The target is a cyclic nucleotide-binding domain-containing protein from Anaerolineae, possibly just one domain of it. Its site combines helices with neighbouring strands and loops.

Target sequence: MSRPELLAFPLFQGFSAEQVEHLLTLMEEQTYPPETEIFAQGARAEYFYILFCGEVTIRYKPYDGPPLVVARILPGGVFGWSAALGRETYTSTATTAQESRVLRIRGEQLQHLCEMFPDTGAVLMERLASLIHERLDNLRGDVLNMIGRGMDLKGDCLRRIKNGRSSTPV

The binder is an 84-residue minibinder that engages this site with two helices and a short tail.

Starting sequence: MRERSEDDREREREREEARRRYRELLRILQILFDFVQPLVKALPHLMHSSPEPSRFRSSSSDSPIRSLRRILLQVILRLRSILF

Co-folded model of the target and the binder:
């Protein structure tokens, strides 16, 4: 994977070239076949992941119910948040839907880097917060759309004003 | 060695402020992450109480309660997807 390709990804927006170099020294590239479990719910949260090619499906299994698909990760997306946030176990299972290429970083190494280079750590946390904010905006829109349908309003206007991309799951 | 230059003192202050900012942001994200987990525990109750007629006796239109359960289930599933 070349540096220019990596720098095009949304996660790296706002980093200086030196800050990106610090992150890249800790990252490992992995390729997974289709239908491969990357990590399991309840397993030790060792790695944080960035998806560059392919698709990853996130499933949650309730204690007394069947597994539920809760997210599909597309290229440019991230997963394995437990490791990035210093939590001990994964809260969901990640499985590839097709051949997938990822970058992964050990959560302990990421936290050490952010303590050693706290400017880089702050930028990273701001980028992660921006990803959450974007997902919350999509959720708010989806909830308003569900309420609008139940009220039997002239609802086609809402579909016209969406940018057409914010309704896609990440 | 014991006497620091003005540049060294300024760099140390900037690093301390940056570290404080990093830790604050991390803590906020951790709180959000931990907040979402209990909501997922409600999924079995919403699925068991879903407005499906398991026994057929009367045909009635959708109630407001069935609509609220459906919306709540979707909200919980979407909140779960934010931090994976």
């Amino acid at each position: 994977m070349s540096r220019p390709e990596l720098l095009a990804f949304p996660l790296f927006q706002g980093f200086s070239a030196e800050q990106v170099e610090h992150l890249l020294t800790l990252m490992e590239e992995q390729t997974y076949p289709p239908e491969t479990e990357i990590f399991a719910q309840g397993a030790r949260a060792e790695y944080f992941y960035i998806l560059f090619c392919g698709e990853v499906t996130i499933r949650y299994k309730p204690y007394d119910g069947p597994p539920l698909v809760v997210a599909r990760i597309l290229p440019g997306g991230v997963f394995g948040w437990s490791a990035a946030l210093g939590r001990e176990t994964y809260t969901s299972t990640a499985t590839t839907a097709q051949e997938s290429r990822v970058l992964r970083i050990r959560g302990e190494q990421l936290q050490h880097l952010c303590e050693m280079f706290p400017d880089t750590g702050a930028v990273l946390m701001e980028r992660l917060a921006s990803l959450i904010h974007e997902r919350l905006d999509n959720l708010r829109g989806d909830v308003l759309n569900m309420i609008g349908r139940g009220m039997d309003l002239k609802g086609d206007c809402l579909r016209r004003i969406k940018n057409g991309r914010s309704s896609t799951p990440v | 060695m014991r006497e620091r230059s003005e540049d060294d003192r300024e760099r140390e202050r900037e690093r301390e402020e940056a570290r404080r900012r990093y830790r604050e942001l991390l803590r906020i994200l951790q709180i959000l992450f931990d907040f979402v987990q209990p909501l997922v525990k409600a999924l079995p109750h919403l699925m068991h109480s879903s407005p499906e007629p398991s026994r057929f006796r009367s045909s009635s239109s959708d109630s407001p309660i069935r609509s609220l359960r459906r919306i709540l289930l979707q909200v919980i599933l979407r909140l779960r997807s934010i931090l994976f």

Every structure and change in binding here is computed, not measured. Each design makes replacements in the parent, the best binder so far.

## Design 1

Problem: Is tryptophan in place of Tyr22, with valine in place of Leu77, beneficial, detrimental or neutral?

Solution: Detrimental, by prediction. In the parent, first-helix Tyr22 nestles among the target's Cys114, Glu115, Gly121, Ala122 and Met125, while second-helix Leu77 only grazes the target's Leu68 and Val70. Tryptophan may be too bulky, but the variant cannot be placed reliably, and either replacement could be responsible.

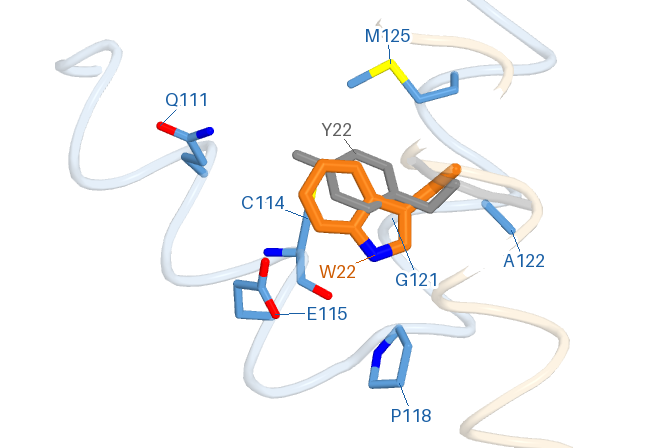
Tryptophan in place of Tyr22, with the old side chain gray, the new one orange, and target residues including Cys114 and Met125 blue. These views use one predicted model apiece and draw its polar contacts as dashes; the text counts only contacts that most of the models share.

## Design 2

Problem: Does the binder bind worse with histidine in place of Tyr22 and glycine in place of Ser81?

Solution: Yes, it is predicted to bind far worse, with no dependable pose. Histidine is smaller and more polar than tyrosine. Glycine may loosen the second helix, where Ser81 touches the target's Val70 and Ala71 and hydrogen-bonds through its backbone to the target's Arg135.

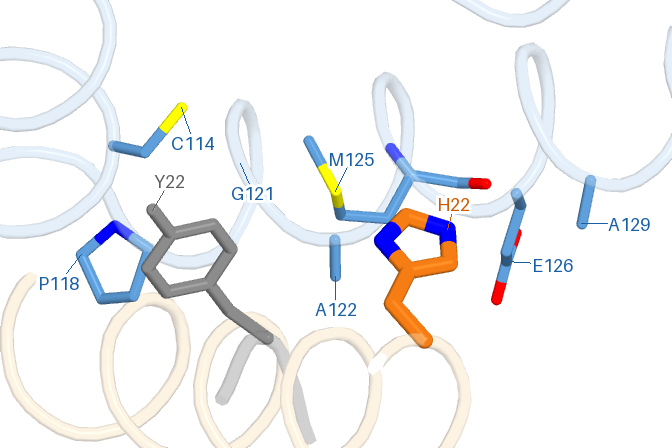
Histidine in place of Tyr22, overlaid on the parent's pose near the target's Cys114, Gly121 and Met125.

## Design 3

Problem: Would phenylalanine in place of Arg19 make binding weaker or stronger?

Solution: Much weaker, the prediction says. First-helix Arg19 rests against the target's Pro118, forms a salt bridge with its Glu115 and hydrogen-bonds to that glutamate's backbone. Phenylalanine can supply neither polar interaction, a likely explanation, although its own position is unresolved.

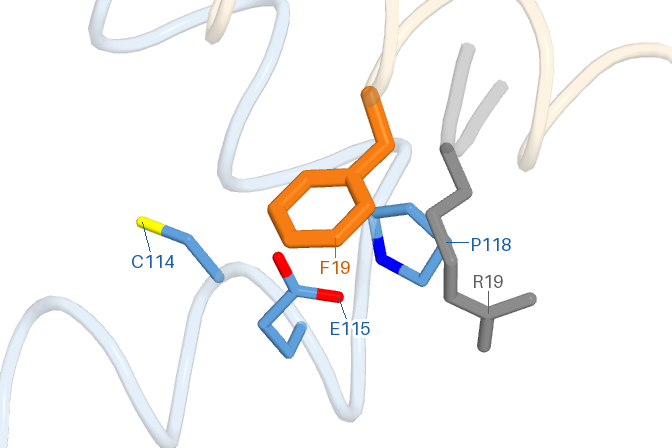
Phenylalanine in place of Arg19, overlaid on the parent's pose near the target's Glu115 and Pro118.

## Design 4

Problem: What does asparagine in place of Ala18, with lysine in place of Arg78, do to the interaction?

Solution: Nothing notable; the predicted interaction holds and the parent stays. Asn18 touches the target's Pro118 and Asp119, as alanine does. On the second helix, Lys78 preserves arginine's contact with the target's Leu139 and salt bridge to its Asp142, so either positive side chain seems adequate.

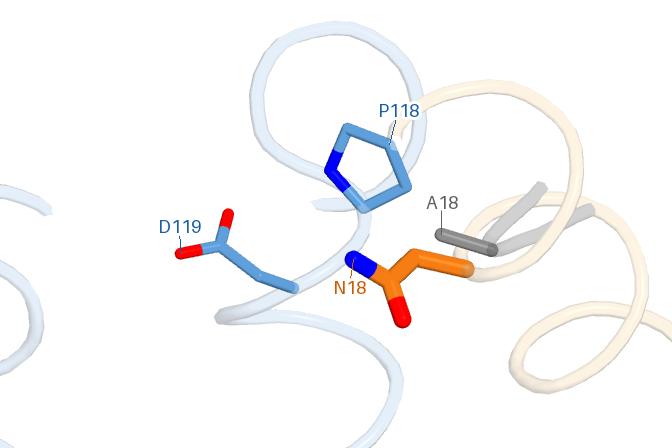
Asparagine in place of Ala18, beside the target's Pro118 and Asp119.

## Design 5

Problem: What is the net effect of threonine in place of Phe33 and histidine in place of Gln37?

Solution: A net loss in predicted binding, with the pose left uncertain. On the first helix, Phe33 covers the target's Ser82, Leu85, Arg87 and Thr91, and Gln37 also meets that threonine. A small, branched side chain probably cannot replace the ring, though His37 may share the blame.

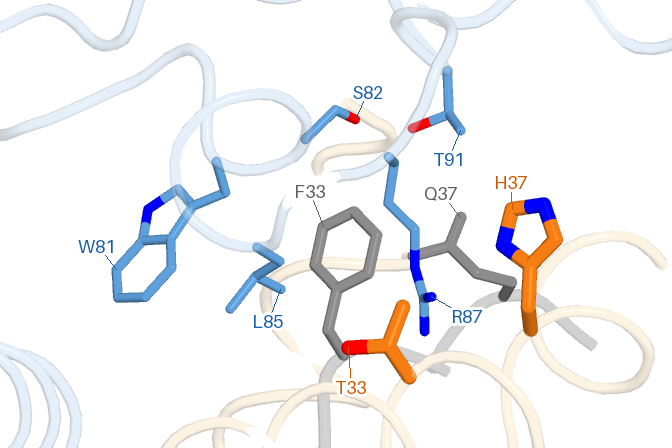
Threonine in place of Phe33 and histidine in place of Gln37, near the target's Leu85, Arg87 and Thr91.

## Design 6

Problem: Does tryptophan in place of Tyr22, on its own, count as a gain of binding?

Solution: No, it loses predicted binding, again without a trustworthy pose. This replacement therefore hurts even with Leu77 intact. The space around the target's Gly121 and Met125 apparently asks for more than just an aromatic ring.

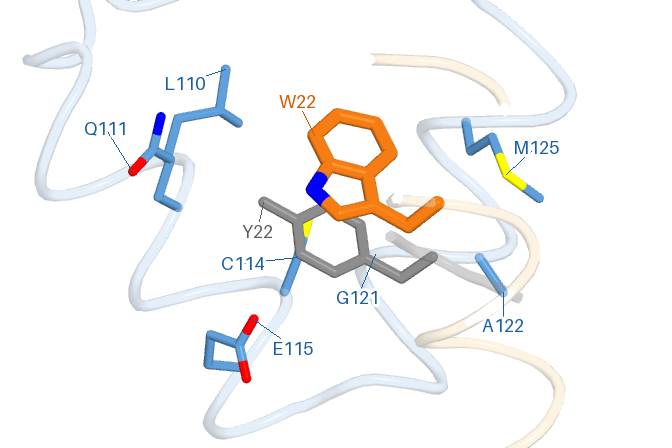
Tryptophan in place of Tyr22, among the target's Leu110, Cys114, Gly121 and Met125.

## Design 7

Problem: Which label suits glutamine in place of Tyr22 with tryptophan in place of Gln37: beneficial, detrimental or neutral?

Solution: Strongly detrimental in the model, which finds no convincing arrangement. Glutamine offers the target's Cys114 and Met125 little nonpolar surface, and tryptophan might crowd its Thr91. The two effects cannot be separated.

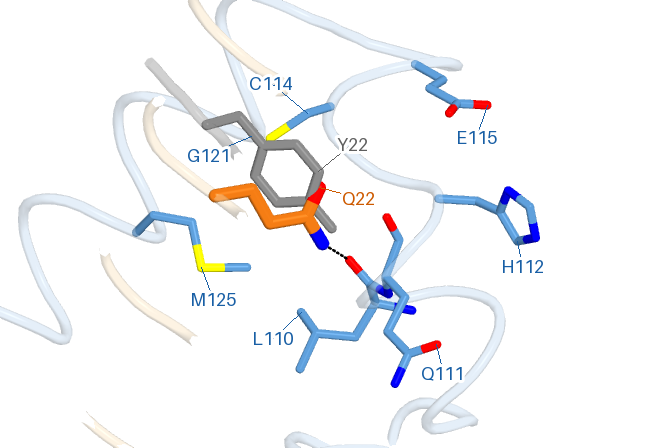
Glutamine in place of Tyr22, near the target's Cys114, Gly121 and Met125.

## Design 8

Problem: Is binding worse with glutamate in place of Tyr22 and alanine in place of Leu83?

Solution: Yes, far worse by prediction, and the pose is doubtful. Glutamate would bring negative charge into a largely nonpolar pocket beside the target's Glu115. In the tail, alanine probably falls short of the target's Trp81 and Ile132, which Leu83 reaches.

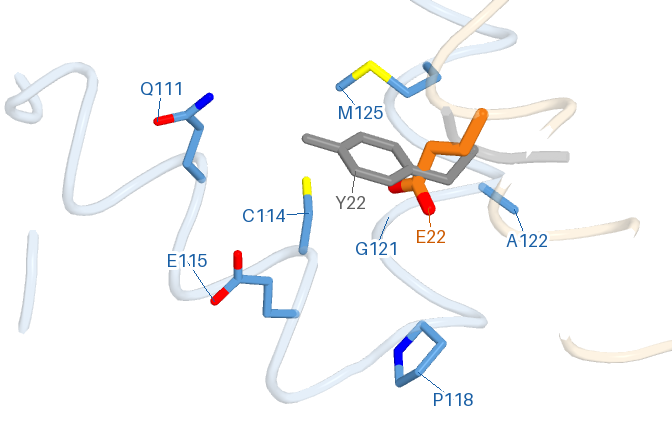
Glutamate in place of Tyr22, near the target's Cys114, Glu115 and Met125.

## Design 9

Problem: With aspartate in place of Pro44 and asparagine in place of Pro51, is binding weaker or stronger?

Solution: Stronger, as predicted, and this design becomes the parent. Late in the first helix, Pro44 only touches the target's Pro62. Asp44 keeps that contact, meets the target's Tyr63, and hydrogen-bonds to its Tyr60 and the Tyr63 backbone. The binder's His48 gains a hydrogen bond to the target's Asp64, while Ile71 and Gln74 leave the target's Met146.

The new polar bonds plausibly help. Position 51 makes no steady contact with either side chain, but removing its proline could also favor the helix.

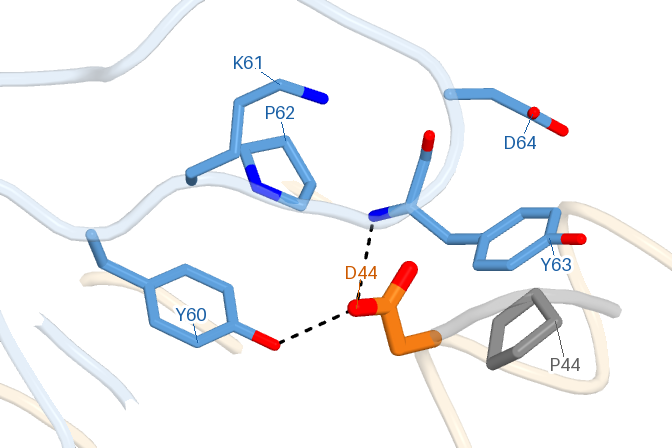
Aspartate in place of Pro44, with the old binder overlaid on the new pose beside the target's Tyr60, Pro62 and Tyr63.

## Design 10

Problem: What does phenylalanine in place of Leu83 do to the interaction?

Solution: It tightens the modelled interaction and is carried forward. Phe83 retains leucine's contacts with the target's Trp81 and Ile132 and also reaches its Leu85. The broader ring presumably fills this hydrophobic patch better, outweighing the lost hydrogen bond between the binder's Arg80 and the target's Thr91.

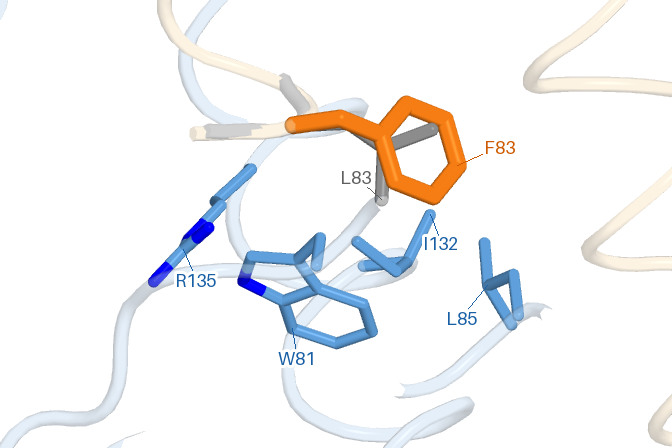
Phenylalanine in place of Leu83, among the target's Trp81, Leu85 and Ile132.

## Design 11

Problem: What is the net effect of alanine in place of Ile82?

Solution: A large predicted loss. Ending the second helix, Ile82 lies against the target's Ile132 and Leu136, with a backbone hydrogen bond to its Arg135. Ala82 merely touches that arginine. Lost hydrophobic burial is the likely cause, and new contacts from the binder's Val75 and Leu77 do not compensate.

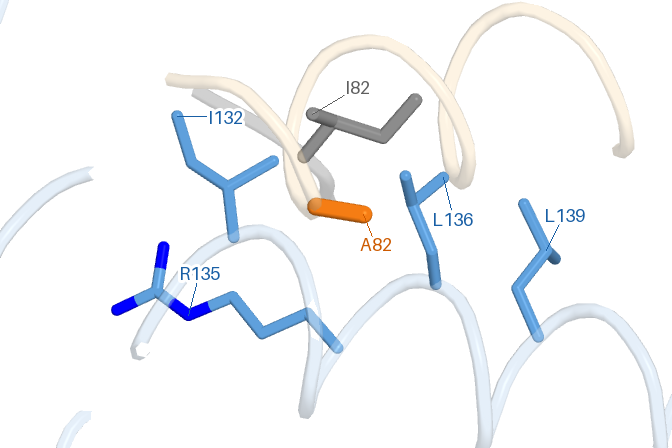
Alanine in place of Ile82, near the target's Ile132, Arg135 and Leu136.

## Design 12

Problem: Is isoleucine in place of Leu29, with phenylalanine in place of Leu73, a gain-of-binding variant?

Solution: No, it is expected to lose binding. First-helix Leu29 touches the target's Leu85, Ala129 and Ile132; Ile29 misses Ala129. Phe73 keeps leucine's contact with the target's Leu68, but neighbouring second-helix contacts shift. Either isoleucine's branching or the added ring could spoil the fit.

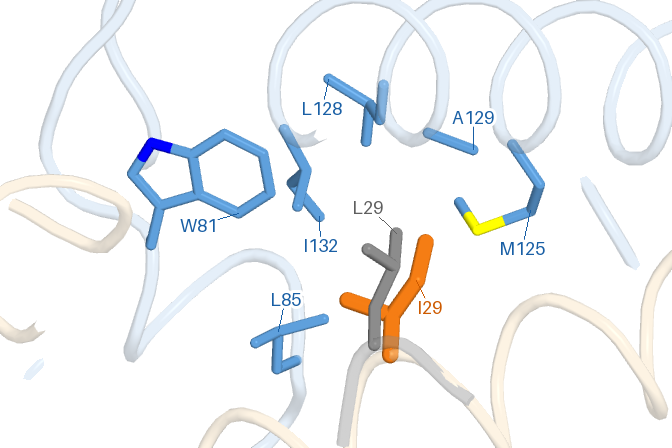
Isoleucine in place of Leu29, near the target's Leu85, Ala129 and Ile132.

## Design 13

Problem: Is phenylalanine in place of both Ala18 and Leu26 beneficial, detrimental or neutral?

Solution: Beneficial, by prediction, giving a new parent. Both first-helix positions keep their contacts, while Phe18 adds the target's Ala122 and Phe26 its Gln111. The binder's Tyr22 loses touch with the target's Glu115 and Ala122 but gains a hydrogen bond to its Leu110 backbone. Broader coverage probably helps, though neither ring can be credited alone.

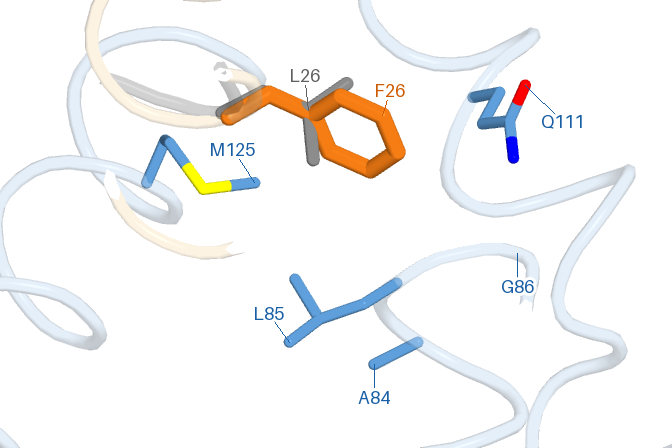
Phenylalanine in place of Leu26, beside the target's Leu85, Gln111 and Met125.

## Design 14

Problem: Does the binder bind worse with tyrosine in place of Leu25?

Solution: Yes, predicted binding is far worse, and no reliable complex emerges. First-helix Leu25 sits against the target's Met125 and Glu126. Tyrosine's longer, rigid side chain may not fit between the helices without disturbing its neighbours.

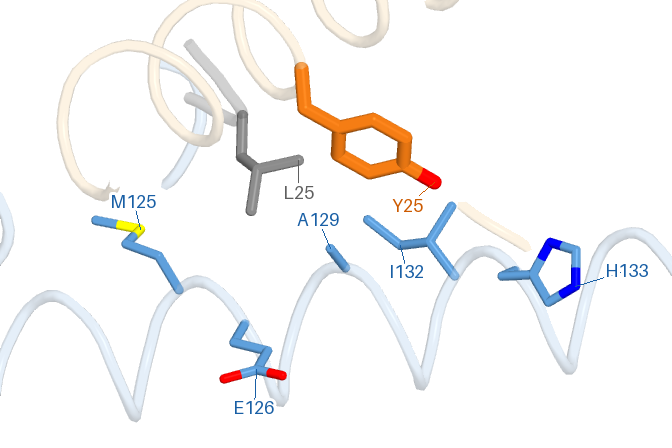
Tyrosine in place of Leu25, near the target's Met125, Glu126 and Ala129.

## Design 15

Problem: Would methionine in place of Gln37, with leucine in place of Arg80, weaken or strengthen binding?

Solution: Weaken it greatly, according to the model, which leaves the placement unsettled. Second-helix Arg80 stretches across the target's Tyr60, Val70 and Thr91, and Gln37 also touches Thr91. Leucine may lack the reach, and both replacements remove polar groups, so the cause remains open.

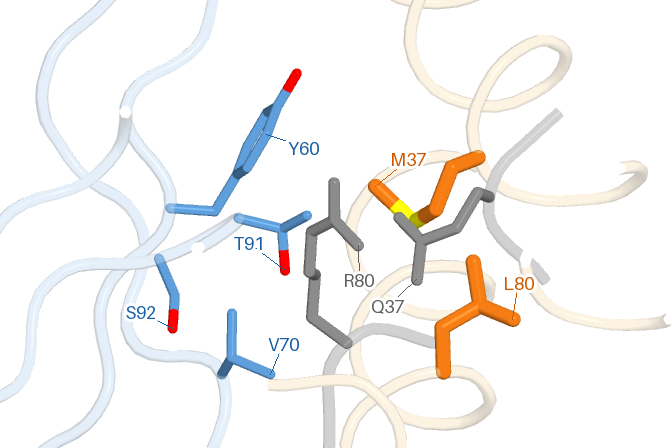
Leucine in place of Arg80 and methionine in place of Gln37, near the target's Tyr60, Val70 and Thr91.

## Design 16

Problem: What does tyrosine in place of Leu25, with arginine in place of Ser81, do to the interaction?

Solution: It greatly loosens the predicted interaction. Tyr25 keeps leucine's contacts and adds the target's Ala129. Arg81 hydrogen-bonds to the backbone of the target's Val70, a residue serine only brushes. These gains do not explain the result. However, the binder's Tyr22 loses its hydrogen bond and Leu29 leaves the target's Leu128, consistent with Tyr25 disturbing its neighbours.

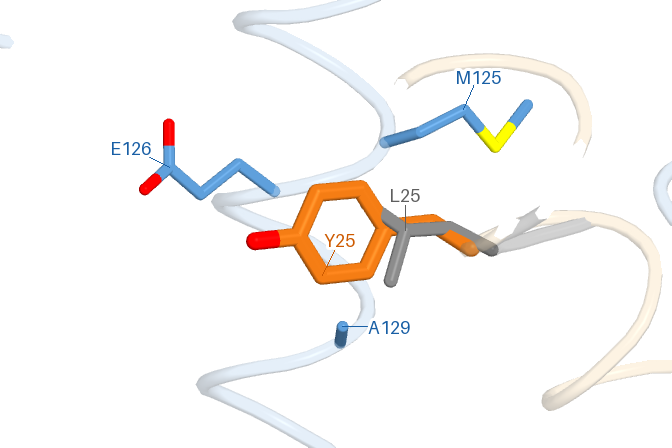
Tyrosine in place of Leu25, beside the target's Met125, Glu126 and Ala129.

## What the target wants

Design 13 is the best overall, predicted to bind far better than the start, with a confidently modelled interface. It carries Phe18, Phe26, Asp44, Asn51 and Phe83.

Final sequence: MRERSEDDREREREREEFRRRYRELFRILQILFDFVQPLVKALDHLMHSSNEPSRFRSSSSDSPIRSLRRILLQVILRLRSIFF

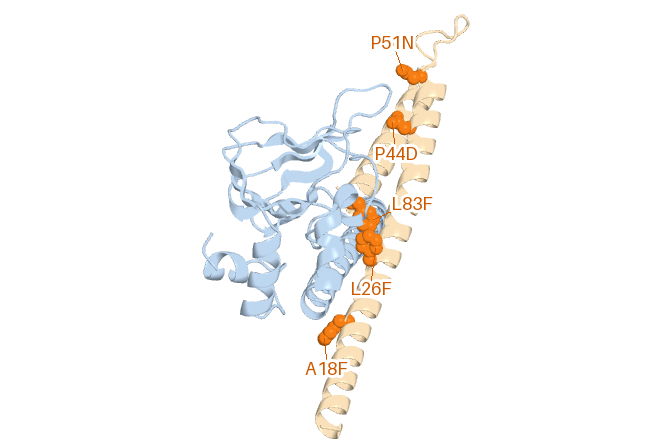
The final complex, with the target pale blue, the binder pale orange and side chains that differ from the start as orange spheres.

The predictions favor a closely fitted hydrophobic face on the first helix: Tyr22 and Leu25 against the target's Met125, with Leu29 and Phe33 against its Leu85. Phenylalanines at 18 and 26 are favored as a pair. At the binder's other end, Ile82 and Phe83 provide nonpolar bulk against the target's Leu136, Trp81 and Ile132.

Around this core, the predictions favor Arg19 facing the target's Glu115, a positive residue at 78 facing its Asp142, and Asp44, introduced alongside Asn51, bonding to its Tyr60 and Tyr63.

They argue against tryptophan at 22, tyrosine at 25, phenylalanine at 19 and alanine at 82. Polar replacements at 22 and replacements of Phe33 or Arg80 also fare poorly, though only tested alongside other changes.